Interviewer: An aspartate on a target helix sits amid the site, where a nanobody meets it with both charged and greasy side chains. The target is a DUF2442 domain-containing protein from Alphaproteobacteria: MYYIAKATANPDFTVTIEWQHGPTSIVDFKPTIAKGKVFTPLADVAFFTGKLYVAEDGYYLGWPVEIDFSADSLWYRTHPDDLKRDYPDVAAE

The starting nanobody is: QLQLVESGGGLVQAGGSMRLSCAASRNIRRDIVGWHRQAPGKQRELVAKIYVLGTDYADSVKGRFTISRDNTKNTVYLQMNSLKVEDTAVYYCAALDIRRLLTYWGQGTQVTVSS

Modelled complex:
Amino acid sequence: MYYIAKATANPDFTVTIEWQHGPTSIVDFKPTIAKGKVFTPLADVAFFTGKLYVAEDGYYLGWPVEIDFSADSLWYRTHPDDLKRDYPDVAAE
Amino acid sequence: QLQLVESGGGLVQAGGSMRLSCAASRNIRRDIVGWHRQAPGKQRELVAKIYVLGTDYADSVKGRFTISRDNTKNTVYLQMNSLKVEDTAVYYCAALDIRRLLTYWGQGTQVTVSS
Repeated sequence: MYYIAKATANPDFTVTIEWQHGPTSIVDFKPTIAKGKVFTPLADVAFFTGKLYVAEDGYYLGWPVEIDFSADSLWYRTHPDDLKRDYPDVAAE
Repeated sequence: QLQLVESGGGLVQAGGSMRLSCAASRNIRRDIVGWHRQAPGKQRELVAKIYVLGTDYADSVKGRFTISRDNTKNTVYLQMNSLKVEDTAVYYCAALDIRRLLTYWGQGTQVTVSS
């Protein structure tokens, strides 16, 4: 089970995540922004860095345009070996 | 693409029980499925989640609520016992599609616990 202690959105469109169980990850949001559509507001650096929120229980982070990401999703994005261990038939694809 | 429909909410007296259902439009046995709730004026919070290796619960509901899954019906349940007025909220089902790492939300179902 993965929970966020703190998150910081950086001007290079990355988010630094400090996890409650100790580690730190950096998530690159440039590929997400490149998808456009609902993610288009994230391309504004002032919005990306200034409006990031983390839920009080630490289970997700997001921006106030109905964009959020669960802690579990962000962990597996940054820990593909854990994805392979926990979901081996998905990871093999 | 994944559709989730919550049901089972309504009015119940404190101390009572209620079971919520979350029906999925496809098999969700590998997905991480959670129940969340949002009371008026509060942030949405995780209540319980179920995944391949187990379950997890918020401290406020541990021992009173049970999440379970019936993969033959593509349905996840939340059994709520010993309900308290502070459990009053809109309850949302959410599923993390583990292949795409995207979360899909249901529309929510109201649970109201009266004293």

Designer: All structures and binding effects here are computed, not measured, and may be mistaken. Numbering runs sequentially along each chain, without an antibody scheme.

Interviewer: The binder's Lys49, in CDR2, forms a salt bridge with that aspartate, Asp72, and rests against target Met1 and Tyr59. What does K49Y do?

Designer: It is disfavored by the calculation. The mutant has no reliable pose, so I can only infer that a neutral ring cannot replace the charge pair.

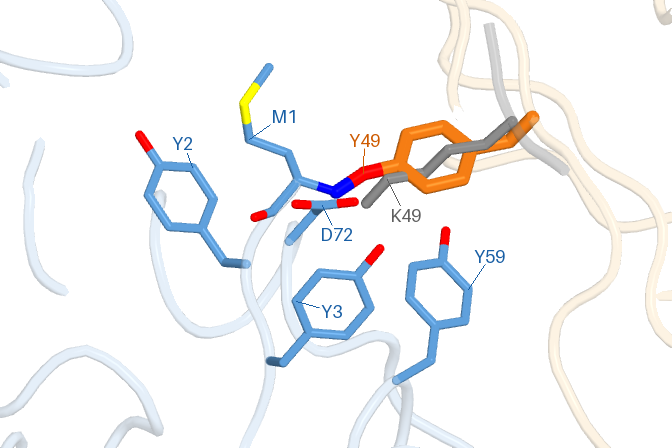
K49Y near target Met1, Tyr59 and Asp72, with the old side chain gray, the new one orange and target residues blue. Dashes in these pictures mark polar contacts in a single prediction; the discussion ignores those that don't recur across predictions.

Interviewer: Leu53 in CDR2 only grazes target Asp86. What about L53F?

Designer: It is predicted to be harmless but no better, so the starting design stays. The ring leans on Asp86, apparently to little benefit.

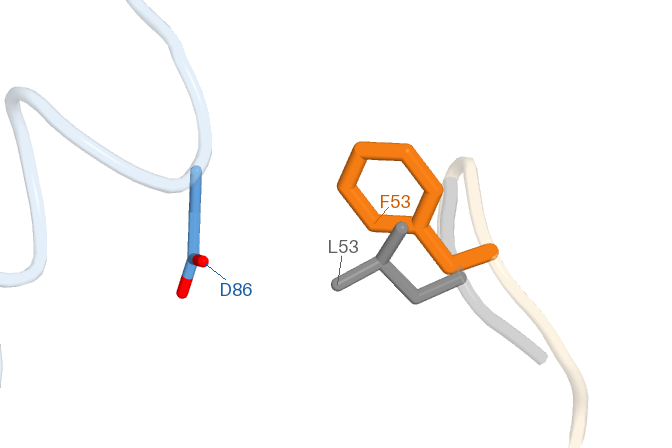
L53F beside target Asp86.

Interviewer: R30T replaces a CDR1 arginine that forms a salt bridge with target Asp89. How does it fare?

Designer: The calculation favors it, and it becomes the current lead. Thr30 lies against target Val90, while the binder's Ile32 gains target Tyr87. A compact side chain may suit this nonpolar patch better than a long, charged one.

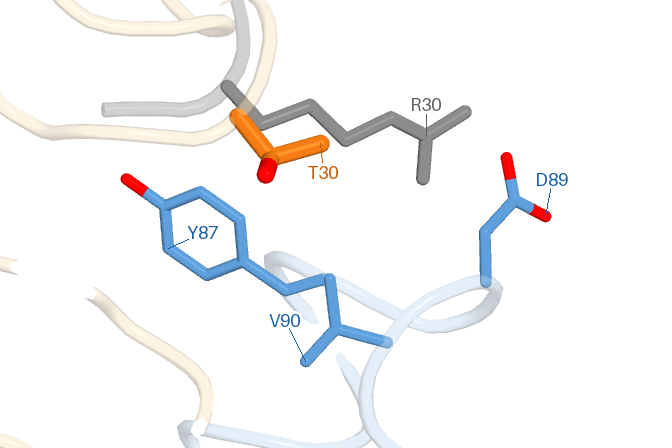
R30T with target Tyr87, Asp89 and Val90.

Interviewer: Ile32 in CDR1 touches target Asp72 and Tyr87, and Ile98 in CDR3 meets target Tyr76, Leu83, Tyr87 and Val90. And I32K+I98L?

Designer: That is predicted to be very damaging, and no trustworthy pose emerges. Lysine may bring unwelcome charge near the binder's Lys49, or leucine may fit poorly, but the effects cannot be separated.

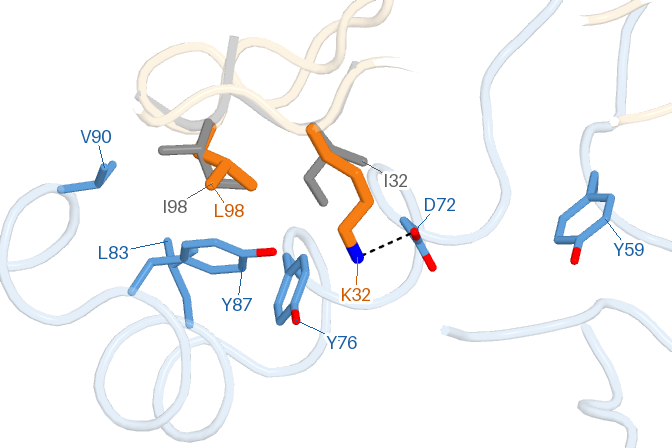
I32K+I98L among target Asp72, Tyr76, Leu83, Tyr87 and Val90.

Interviewer: In CDR2, Tyr51 rests on target Met1 and Val52 on target Tyr87. What happens with Y51S+V52P?

Designer: The pair is predicted to be helpful, and both are carried forward. Ser51 only brushes Tyr87, Pro52 keeps contact with it, and the binder's Ile32 loses it. These contacts do not explain the gain.

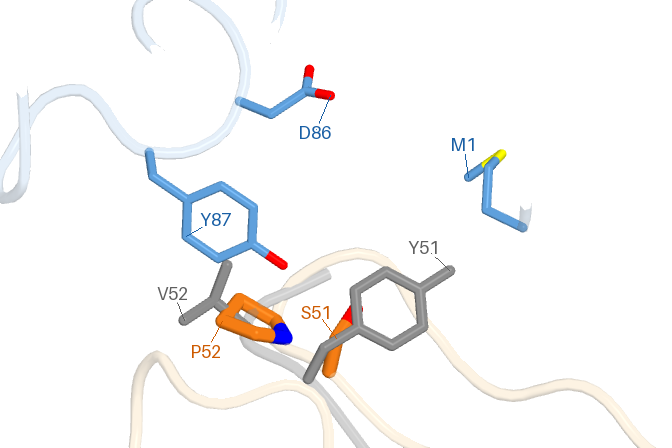
Y51S+V52P with target Met1, Asp86 and Tyr87.

Interviewer: Leu53 now lies against target Asp86, and Ile98 still meets its nonpolar patch. What of L53R+I98M?

Designer: This mutant is predicted to be advantageous and becomes the current lead. Arg53 forms a salt bridge with Asp86 and touches target Tyr87, though it nears the like charge of target Arg85. Met98 keeps target Tyr76, Tyr87 and Val90 but leaves Leu83. Either the charge pair or methionine's flexibility could be responsible.

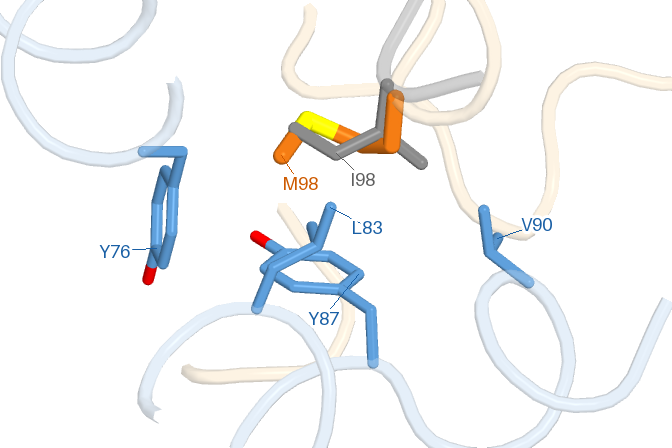
I98M among target Tyr76, Leu83, Tyr87 and Val90.

Interviewer: Arg29 in CDR1 hardly reaches target Asp89, while Leu101 in CDR3 sits against target Tyr76 and Arg77. How does R29D+L101V do?

Designer: The calculation strongly disfavors it. Asp29 finds no lasting partner, Val101 meets target Ser73 instead, and the binder's Arg53 loses target Tyr87. Valine may be too short to reach leucine's partners, though the charge reversal could also matter.

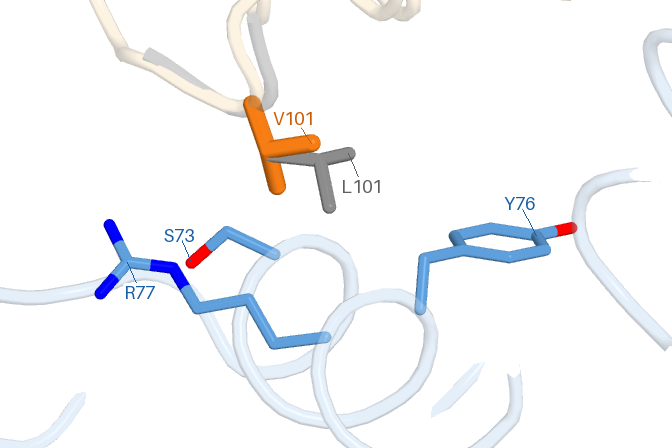
L101V with target Ser73, Tyr76 and Arg77.

Interviewer: Ser51 skims target Tyr87, and Met98 touches target Tyr76, Tyr87 and Val90. What about S51D+M98I?

Designer: It is predicted to be very harmful. Asp51 merely grazes target Met1 and Tyr87, and Ile98 regains target Leu83. The binder's Arg53 trades Tyr87 for a hydrogen bond to Tyr76, and its Arg44 settles against target Tyr60. An acid without a charge partner may outweigh those additions, but isoleucine could share the blame.

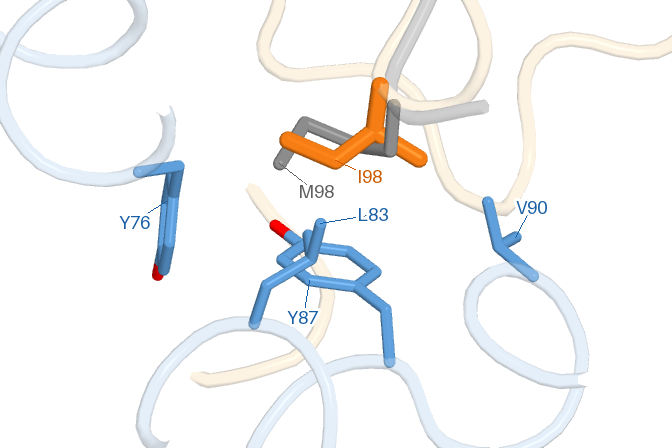
M98I among target Tyr76, Leu83, Tyr87 and Val90.

Interviewer: R29Y+L101D again changes the arginine near target Asp89 and the leucine on target Tyr76 and Arg77. What follows?

Designer: This pair is predicted to be damaging. Tyr29 has no stable contact, while Asp101 makes a hydrogen bond to target Ser73 and a salt bridge with Arg77. Binder Arg44 gains packing against target Tyr60, but Thr30 loses target Val90 and Arg53 loses target Tyr87. Polar bonds may be a poor substitute for leucine's cover of Tyr76.

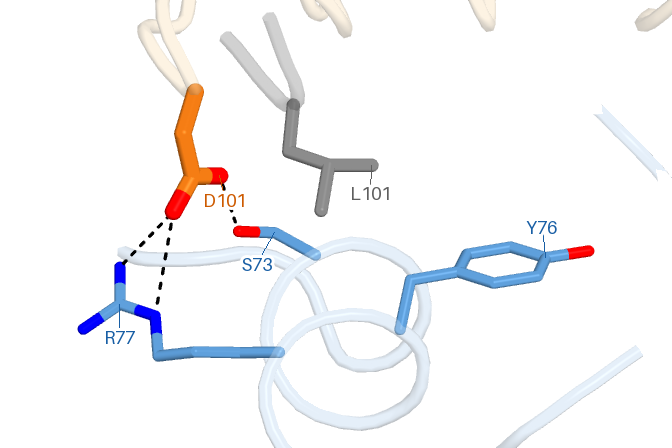
L101D with target Ser73, Tyr76 and Arg77.

Interviewer: Ile28 in CDR1 has no regular partner, and Arg53 engages target Asp86 and Tyr87. And I28V+R53F?

Designer: It is predicted to be tolerated, without gain, so the current lead stands. Val28 stays unengaged, Phe53 touches both of arginine's partners, and binder Thr30 shifts from target Val90 to Tyr87. The salt bridge seems dispensable.

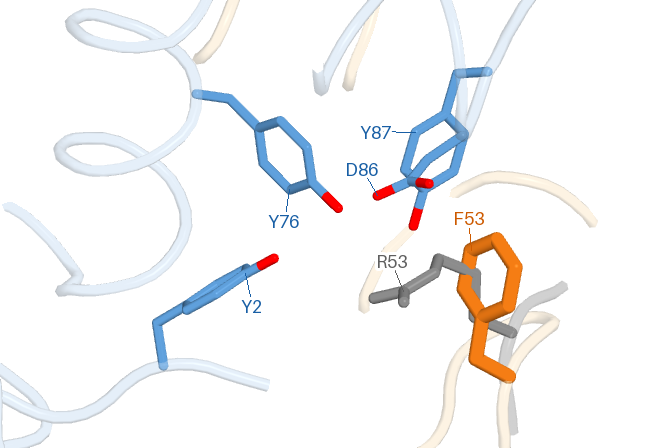
R53F with target Tyr2, Tyr76, Asp86 and Tyr87.

Interviewer: Thr30 and Met98 both touch target Val90, and Met98 also meets target Tyr76 and Tyr87. What does T30S+M98I do?

Designer: It is disfavored by the calculation. Ser30 only skims Tyr87 and Val90, Ile98 adds target Leu83, and binder Arg53 loses Tyr87. Threonine's missing methyl may matter, although both mutants that restore isoleucine fall behind.

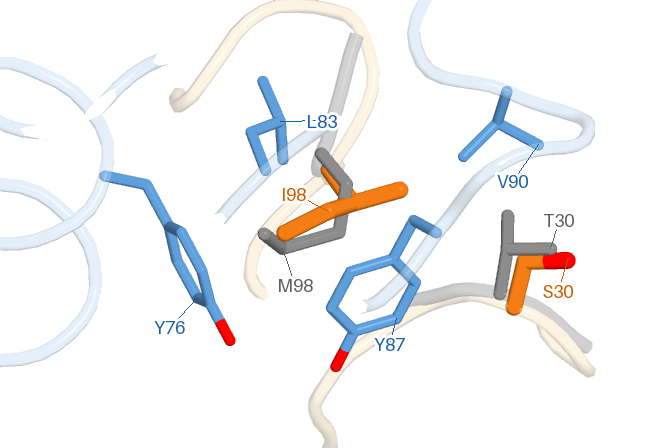
T30S+M98I with target Tyr76, Leu83, Tyr87 and Val90.

Interviewer: Thr103 in CDR3 lightly touches target Ser70. How about T103I?

Designer: That is predicted to be highly damaging. Ile103 only brushes target Asp68 and Ser70, so the contacts leave the large drop unexplained. Perhaps the hydroxyl suits these polar surroundings or supports the loop.

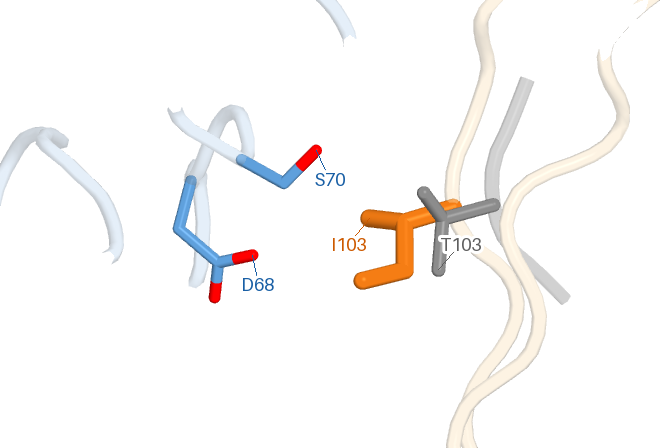
T103I beside target Asp68 and Ser70.

Interviewer: Arg99 in CDR3 leans on target Val90. What comes of R99K?

Designer: The calculation is indifferent, and arginine stays. Lys99 keeps Val90 and forms a salt bridge with target Glu93, which may be worth little at the chain's end.

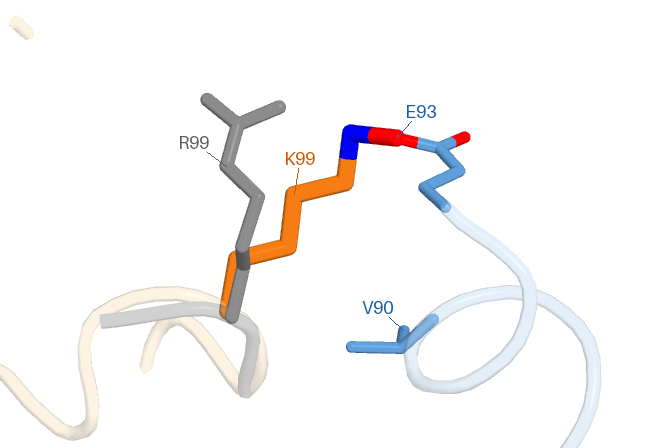
R99K with target Val90 and Glu93.

Interviewer: And T30L, at the threonine resting on target Val90?

Designer: It is predicted to be harmful. Leu30 touches target Asp89 and Val90, and binder Arg99 gains target Glu93, but framework Gln43 loses target Ala55. The extra bulk may nudge the whole binder out of place.

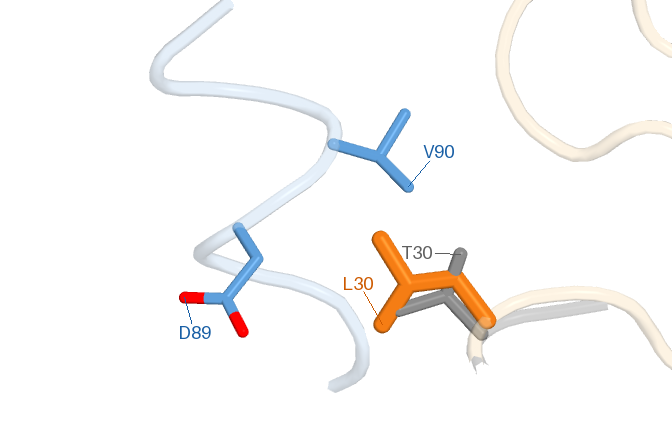
T30L with target Asp89 and Val90.

Interviewer: Pro52 sits against target Tyr87. What does P52V do?

Designer: Restoring valine is favored by the calculation, and it joins the current lead. Val52 also meets Tyr87, while binder Arg53 loses it, so contacts give no clear reason. The loop may prefer a less constrained backbone, which suggests that Y51S drives the earlier paired gain.

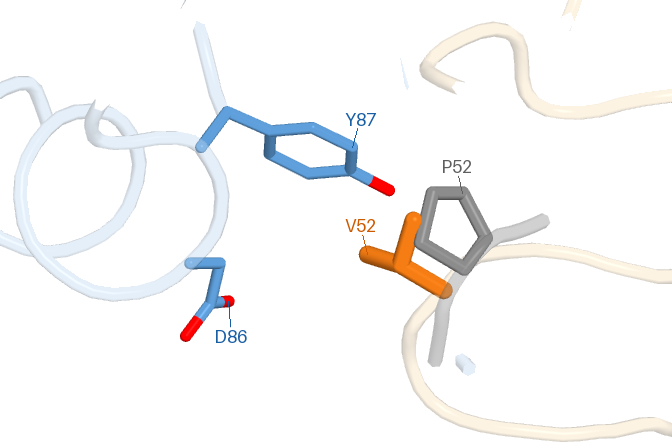
P52V with target Asp86 and Tyr87.

Interviewer: Arg53 pairs with target Asp86 near target Arg85, and Leu102 in CDR3 has no settled contact. What about R53L+L102E?

Designer: The combination is predicted to be advantageous, and both are kept. Leu53 still touches Asp86, and Glu102 forms a salt bridge with target Lys35. The gain could reflect that new pair, relief of repulsion from Arg85, or both.

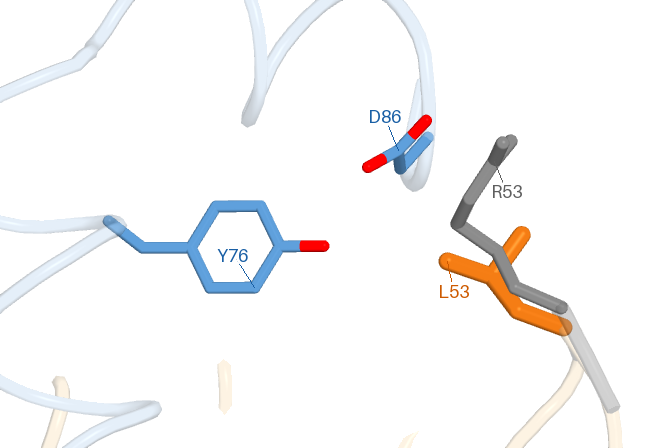
R53L with target Tyr76 and Asp86.

Interviewer: Which design ranks highest overall?

Designer: That one, which differs from the start by R30T+Y51S+I98M+L102E. The calculation strongly favors it over the start and models its interface confidently. Its sequence is: QLQLVESGGGLVQAGGSMRLSCAASRNIRTDIVGWHRQAPGKQRELVAKISVLGTDYADSVKGRFTISRDNTKNTVYLQMNSLKVEDTAVYYCAALDMRRLETYWGQGTQVTVSS

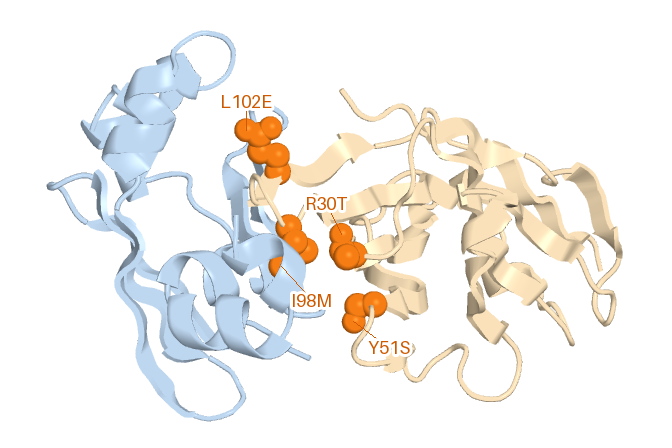
The whole final complex, with the target pale blue, the binder pale orange and side chains that differ from the start as orange spheres.

Interviewer: So what does this target want from a binder?

Designer: The predictions favor Lys49 paired with target Asp72, flanked by binder Ile32 and Leu96. They also favor nonpolar cover for target Tyr76, Tyr87 and Val90, supplied by compact Thr30 and Val52, flexible Met98 and the reach of Leu101. A small, neutral Ser51 and an acidic Glu102 facing target Lys35 belong to the favored set, though neither is tested alone.

The framework contributes contacts that no mutation probes. Binder His36 and Leu46 rest on target Tyr59, Arg44 pairs with target Asp68, and Gln43 hydrogen-bonds to the backbone of target Glu56.

Binder positions 53 and 99 accept some variety. The predictions argue against tyrosine at 49, long side chains at 30 and isoleucine at 103. Less certainly, because the mutations come in pairs, they argue against charge at 32 or 51 and against valine or aspartate at 101. An added salt bridge is no guarantee of better predicted binding.